Editing a minibinder against a RelE/StbE family toxin

The target is a RelE/StbE family addiction module toxin from Leptospiraceae: MFQIAETETFEEEIKALRLQQRFDKARKTIYSMLKENPYYGKKLKGNYAGLYRYRLGDYRLIYSIDEEEQIVFMLHVVQRKDAY

The starting minibinder is: QVRRITLAEYLRAQARLMRRGLRVKRAARRRGEPMSFDEAVQRVNPSRAGASGHEKFDPGVAELYREYLREAAQ

Here is the predicted structure of the unmutated complex.
Amino acid sequence: MFQIAETETFEEEIKALRLQQRFDKARKTIYSMLKENPYYGKKLKGNYAGLYRYRLGDYRLIYSIDEEEQIVFMLHVVQRKDAY
Amino acid sequence: QVRRITLAEYLRAQARLMRRGLRVKRAARRRGEPMSFDEAVQRVNPSRAGASGHEKFDPGVAELYREYLREAAQ
Repeated sequence: MFQIAETETFEEEIKALRLQQRFDKARKTIYSMLKENPYYGKKLKGNYAGLYRYRLGDYRLIYSIDEEEQIVFMLHVVQRKDAY
Repeated sequence: QVRRITLAEYLRAQARLMRRGLRVKRAARRRGEPMSFDEAVQRVNPSRAGASGHEKFDPGVAELYREYLREAAQ
């Protein structure tokens, strides 16, 4: 089972976008799903190849997977229009 | 339950993956089956992008990747 690690950048972006309450409500469900299978998210291509995204309303959570260490790194939060 | 990590911790994890990628690339060359560094890193961790994929999101990772790419060319 994977562990979740939140980077300082991810935490700052959640705060800057004022998503703390919304994300706190969804966090347990989202992280439970990613811990069980981090490949639930969509694998990104092009400029973001190798990263994954998971939907949170109008936002996307950007993360990477370290299979060897069994860690999911939560890296960024972007708006849907910017995630393309 | 959720762990907070520093940028330094994240970069060390990325450097470890890149070192493994370099080893994979060098082994492939010895077998007569050369592959790019991007390909080698992807085999070590399928969720890793090459330098161009990281320039926008992860400039620290992109810089690190360029250092290993240069080493891989030697």

All structures and outcomes here are computed rather than measured, with each effect judged by comparing predicted interfaces.

1. The binder's Arg3 forms backbone hydrogen bonds with target strand residues Ile4 and Glu6, and rests against Ala5 between them. With leucine in place of Arg3, is binding tightened or loosened? Prediction: loosened, by the look of it. No reliable binding pose emerges. Leucine can make the same backbone bonds, so those contacts don't explain the loss.

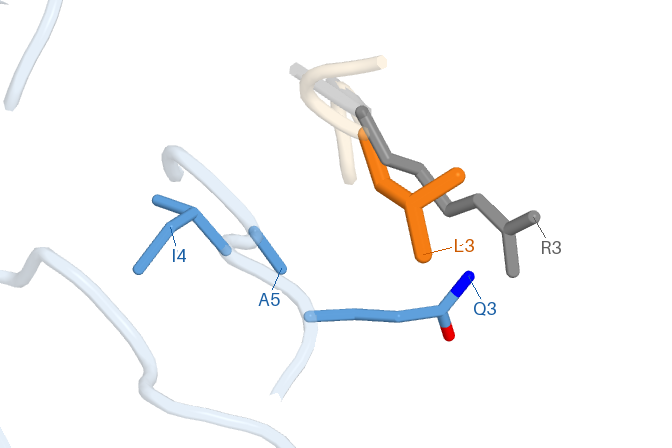
Leucine (orange) replaces binder Arg3 (gray) beside target Gln3, Ile4 and Ala5 (blue). In every panel, a dashed line is a polar contact in that particular model; the discussion ignores those that don't recur across predictions.

2. Thr6, in a binder loop, only grazes target Glu8. Would valine in its place raise or lower binding? Prediction: lower it, most likely. The binder's placement becomes uncertain. Valine is similar in size, so the missing hydroxyl may matter.

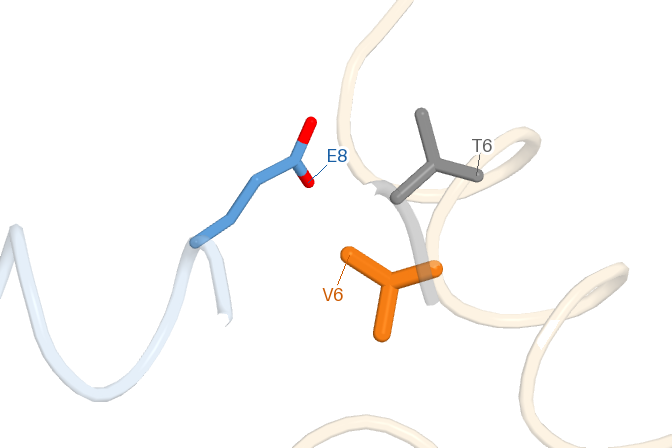
Valine in place of Thr6, overlaid on the earlier pose near target Glu8.

3. Arg16, on the binder's first helix, brushes target Glu69. Is the binder improved by glutamate in place of Arg16? Prediction: it appears not; binding worsens. No convincing complex forms, perhaps because this acidic target loop repels the new negative charge.

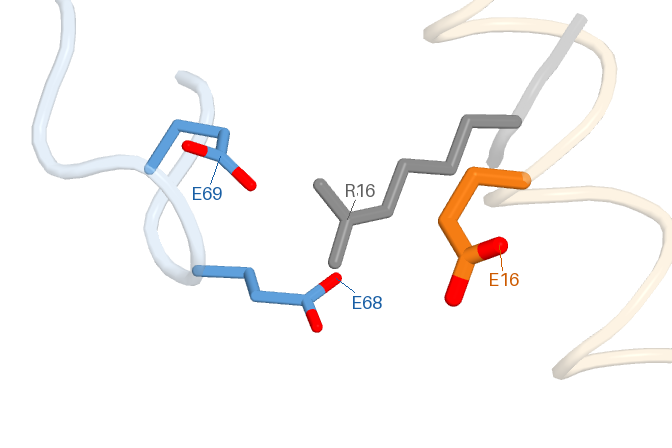
Glutamate in place of Arg16, overlaid on the earlier pose near target Glu68 and Glu69.

4. The binder's loop residue Ser52 just reaches target Asn47. Does threonine in its place tighten or loosen binding? Prediction: seemingly neither. Threonine merely skims target Ala49, suggesting that its extra methyl has little to grip. The edit is not kept.

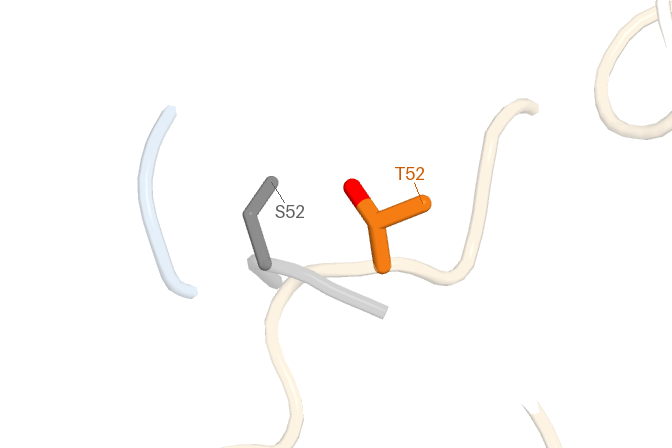
Threonine in place of binder Ser52.

5. Asn45, in a binder loop, hydrogen-bonds to the backbone of target Ile65. Would isoleucine in place of Asn45 raise or lower binding? Prediction: lower it sharply, most likely. No dependable pose remains. Isoleucine's side chain cannot make that bond, which may be an important anchor.

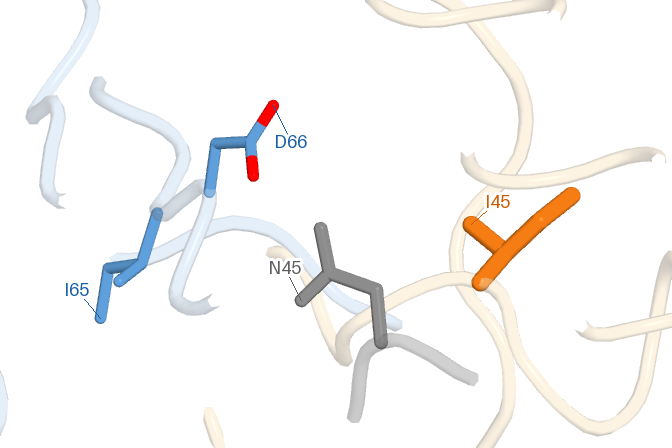
Isoleucine in place of Asn45, overlaid on the earlier pose near target Ile65 and Asp66.

6. Binder Arg3 pairs with the target strand, while helix residues Arg16 and Leu17 lightly touch target Glu69 and Asp66, respectively. Is the binder improved by tyrosine in place of Arg3, phenylalanine in place of Arg16 and isoleucine in place of Leu17? Prediction: it appears not; binding worsens. The docking is uncertain. Losing positive charge near an acidic surface could hurt, but no single edit can be blamed.

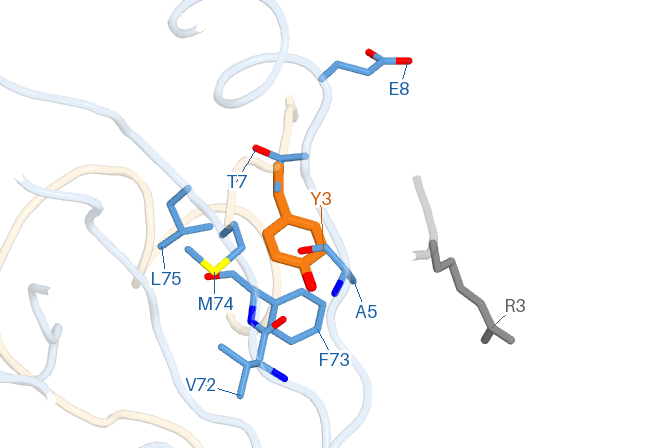
Tyrosine in place of Arg3, overlaid on the earlier pose near target residues including Ala5, Thr7 and Phe73.

7. Ile5, on the binder's strand, nestles against target Ala5, Thr7 and Phe73 and pairs its backbone with target Glu6. With arginine in place of Ile5, is binding tightened or loosened? Prediction: seemingly neither. However, the binder docks differently and the arginine finds no steady partner, so this doesn't show that the original site accepts a charge. Isoleucine stays.

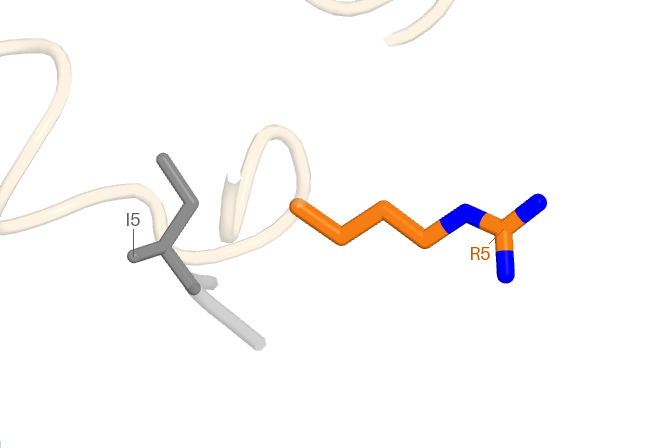
Arginine in place of Ile5, with the old binder overlaid on the new pose.

8. Arg4, on the same strand, lies against target Glu11 and forms a salt bridge with it. Would tyrosine in place of Arg4 raise or lower binding? Prediction: neither; binding is likely unchanged. The ring meets target Glu6 and Glu11, possibly offsetting the lost bridge. Elsewhere, binder Tyr10 gains contact with target Thr7, while binder Ala13 leaves target Phe73. Arginine stays.

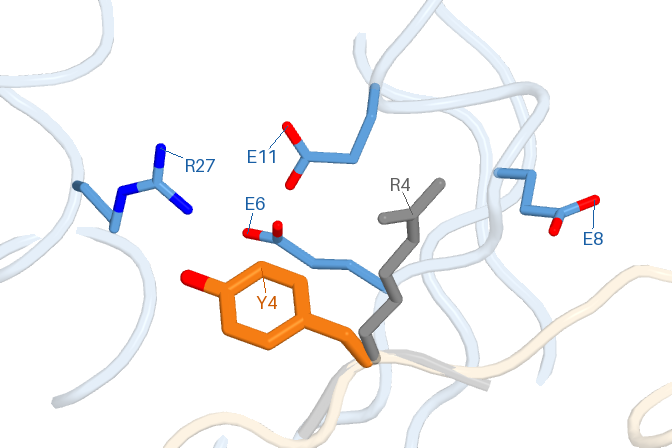
Tyrosine in place of Arg4, near target Glu6, Glu8, Glu11 and Arg27.

9. The binder's loop residue Phe57 sits against target Tyr48, Leu51, Ile62 and His76, its backbone hydrogen-bonding to that histidine. Binder Glu55 has no steady partner, and Arg3 pairs with the target strand. Is the binder improved by leucine in place of Arg3, phenylalanine in place of Glu55 and aspartate in place of Phe57? Prediction: it appears not; binding worsens. No clear pose emerges. Aspartate probably suits that largely hydrophobic patch poorly, although the leucine edit also does harm alone.

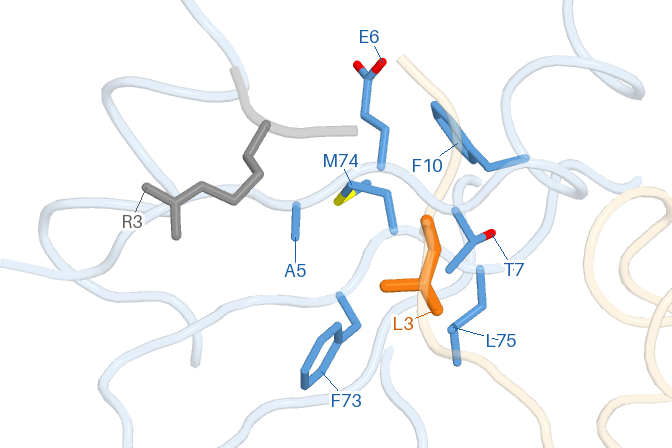
Leucine in place of Arg3, overlaid on the earlier pose near target residues including Ala5, Phe10 and Phe73.

10. Pro46, in a binder loop, makes glancing contact with target Lys43 and Glu67. With tyrosine in place of Pro46, is binding tightened or loosened? Prediction: greatly loosened, by the look of it. The binder has no trustworthy placement. Proline's rigidity may position neighboring Asn45, or tyrosine may be too bulky.

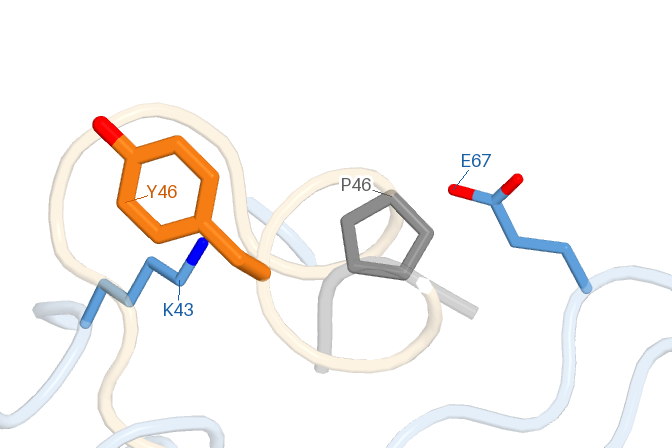
Tyrosine in place of Pro46, overlaid on the earlier pose near target Lys43 and Glu67.

11. The binder's loop residue His54 leans on target Leu51. Would threonine in its place raise or lower binding? Prediction: lower it, most likely. The complex becomes uncertain, perhaps because threonine covers less surface than the ring. The starting sequence remains the best design so far.

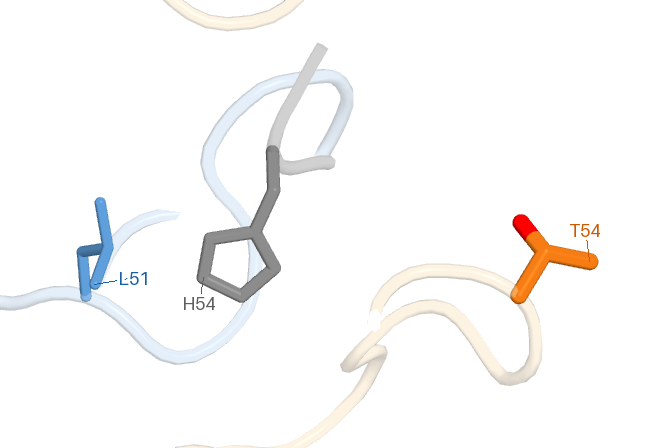
Threonine in place of His54, overlaid on the earlier pose near target Leu51.

12. Asp58, in a binder loop, scarcely reaches target Leu75 and His76. Is the binder improved by glutamate in place of Asp58? Prediction: it appears so. Glutamate settles against target Leu51 and Leu75, and binder His54 gains contact with target Tyr48. The extra methylene probably supplies reach while preserving charge. This candidate becomes the best design so far.

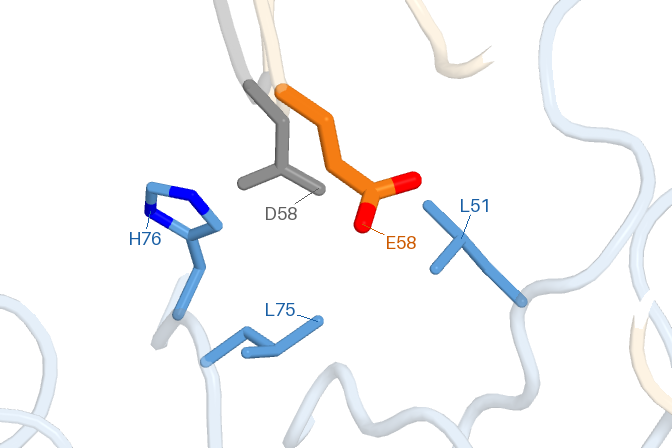
Glutamate in place of Asp58, near target Leu51, Leu75 and His76.

13. Binder Arg3 pairs with the target strand, whereas Leu7 in the first helix and Pro34 in a loop lack steady target contacts. With leucine in place of Arg3, aspartate in place of Leu7 and arginine in place of Pro34, is binding tighter or looser than in candidate 12? Prediction: tighter, by the look of it. Leu3 preserves the pairing, and Arg34 finds no steady partner. Asp7 hydrogen-bonds to target Thr9 and the backbones of target Glu8 and Thr9, despite Glu8's like charge. Binder Tyr10 gains contact with target Thr7, and binder Asn45 and Pro46 with target Glu67. Asp7 may cap the start of the target helix, but its contribution isn't isolated. All three edits carry forward.

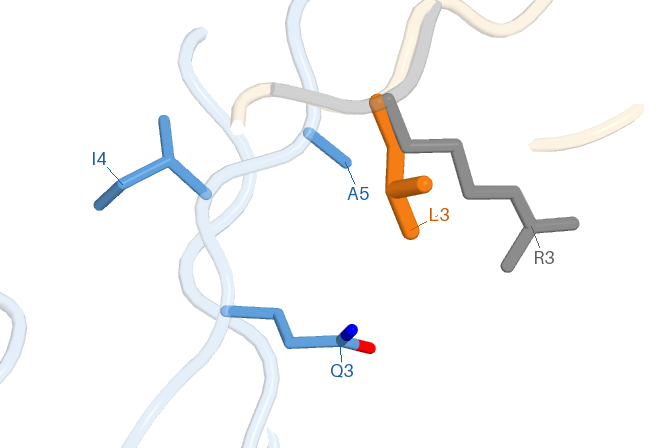
Leucine in place of Arg3, beside target Gln3, Ile4 and Ala5.

14. Arg20, on the binder's first helix, forms salt bridges with target Asp66, Glu68 and Glu69 and rests on Glu68. Relative to the best design so far, would leucine in place of Arg20 raise or lower binding? Prediction: lower it steeply, most likely. No credible pose survives, probably because leucine cannot complement this acidic cluster. Arginine stays.

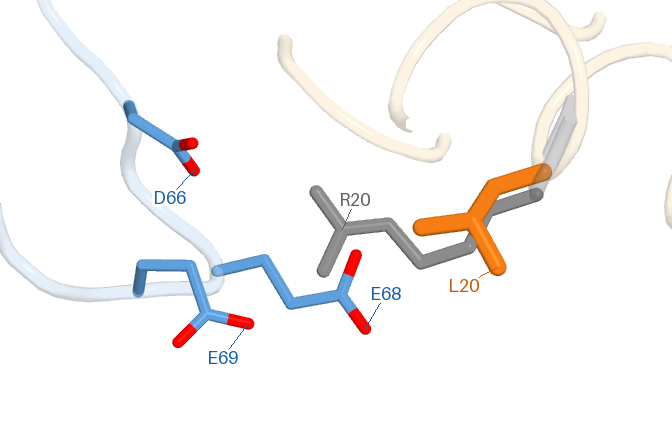
Leucine in place of Arg20, near target Asp66, Glu68 and Glu69.

15. Glu55, in a binder loop, makes no lasting target contact. Is the binder improved by proline in its place? Prediction: it appears so. Proline has no steady partner either, but binder Asn45 and Ser47 gain hydrogen bonds to target Glu67, and binder Arg48 meets target Gly50. Binder Ser47 and His54 lose contact with target Tyr39 and Leu51, respectively. Proline may help indirectly by restricting the loop's shape. The edit is kept.

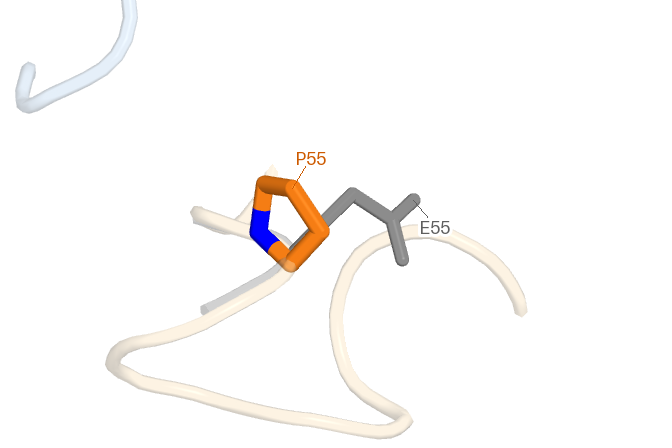
Proline in place of binder Glu55.

16. Binder Asn45 now hydrogen-bonds to target Glu67 and the backbones of target Ile65 and Glu67. With tyrosine in place of Asn45, is binding tightened or loosened? Prediction: much loosened, by the look of it. As with isoleucine, no reliable pose appears, suggesting that the site needs a compact polar side chain. Asparagine stays.

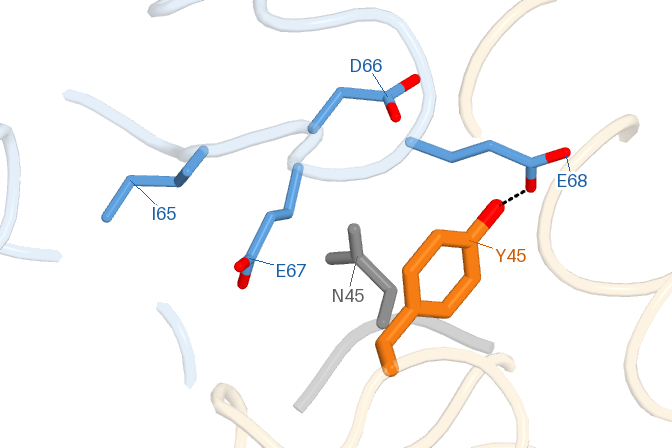
Tyrosine in place of Asn45, near target Ile65, Asp66, Glu67 and Glu68.

The best design overall is candidate 15, predicted to bind far better than the start. It carries the new residues Leu3, Asp7, Arg34, Pro55 and Glu58: QVLRITDAEYLRAQARLMRRGLRVKRAARRRGERMSFDEAVQRVNPSRAGASGHPKFEPGVAELYREYLREAAQ

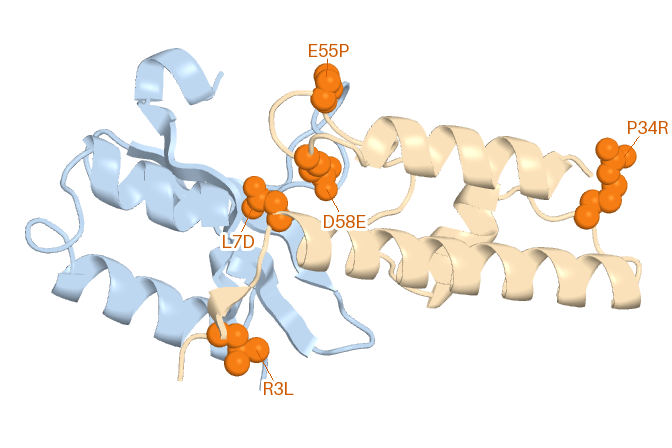
The final complex, with the target pale blue, the binder pale orange and the changed side chains as orange spheres.

At the target's Ile65 to Glu69 stretch, the predictions favor a positive side chain at binder position 20, a small hydrogen-bonding amide at 45 and proline at 46. Replacing these with hydrophobic or aromatic residues brings the largest predicted losses.

They also favor backbone pairing through binder positions 3 and 5, with Ile5 and Tyr10 covering target Phe73. The target patch around Tyr48 and Leu51 appears to suit rings at binder positions 54 and 57, plus glutamate's reach at 58, with proline at 55 possibly shaping the loop. A hydrogen-bond acceptor at binder position 7 looks useful, though aspartate is tested only alongside Leu3 and Arg34.

The predictions argue against an acid at binder position 16, valine at 6, threonine at 54, leucine at 3 as a lone edit and, less certainly, a charge in place of Phe57.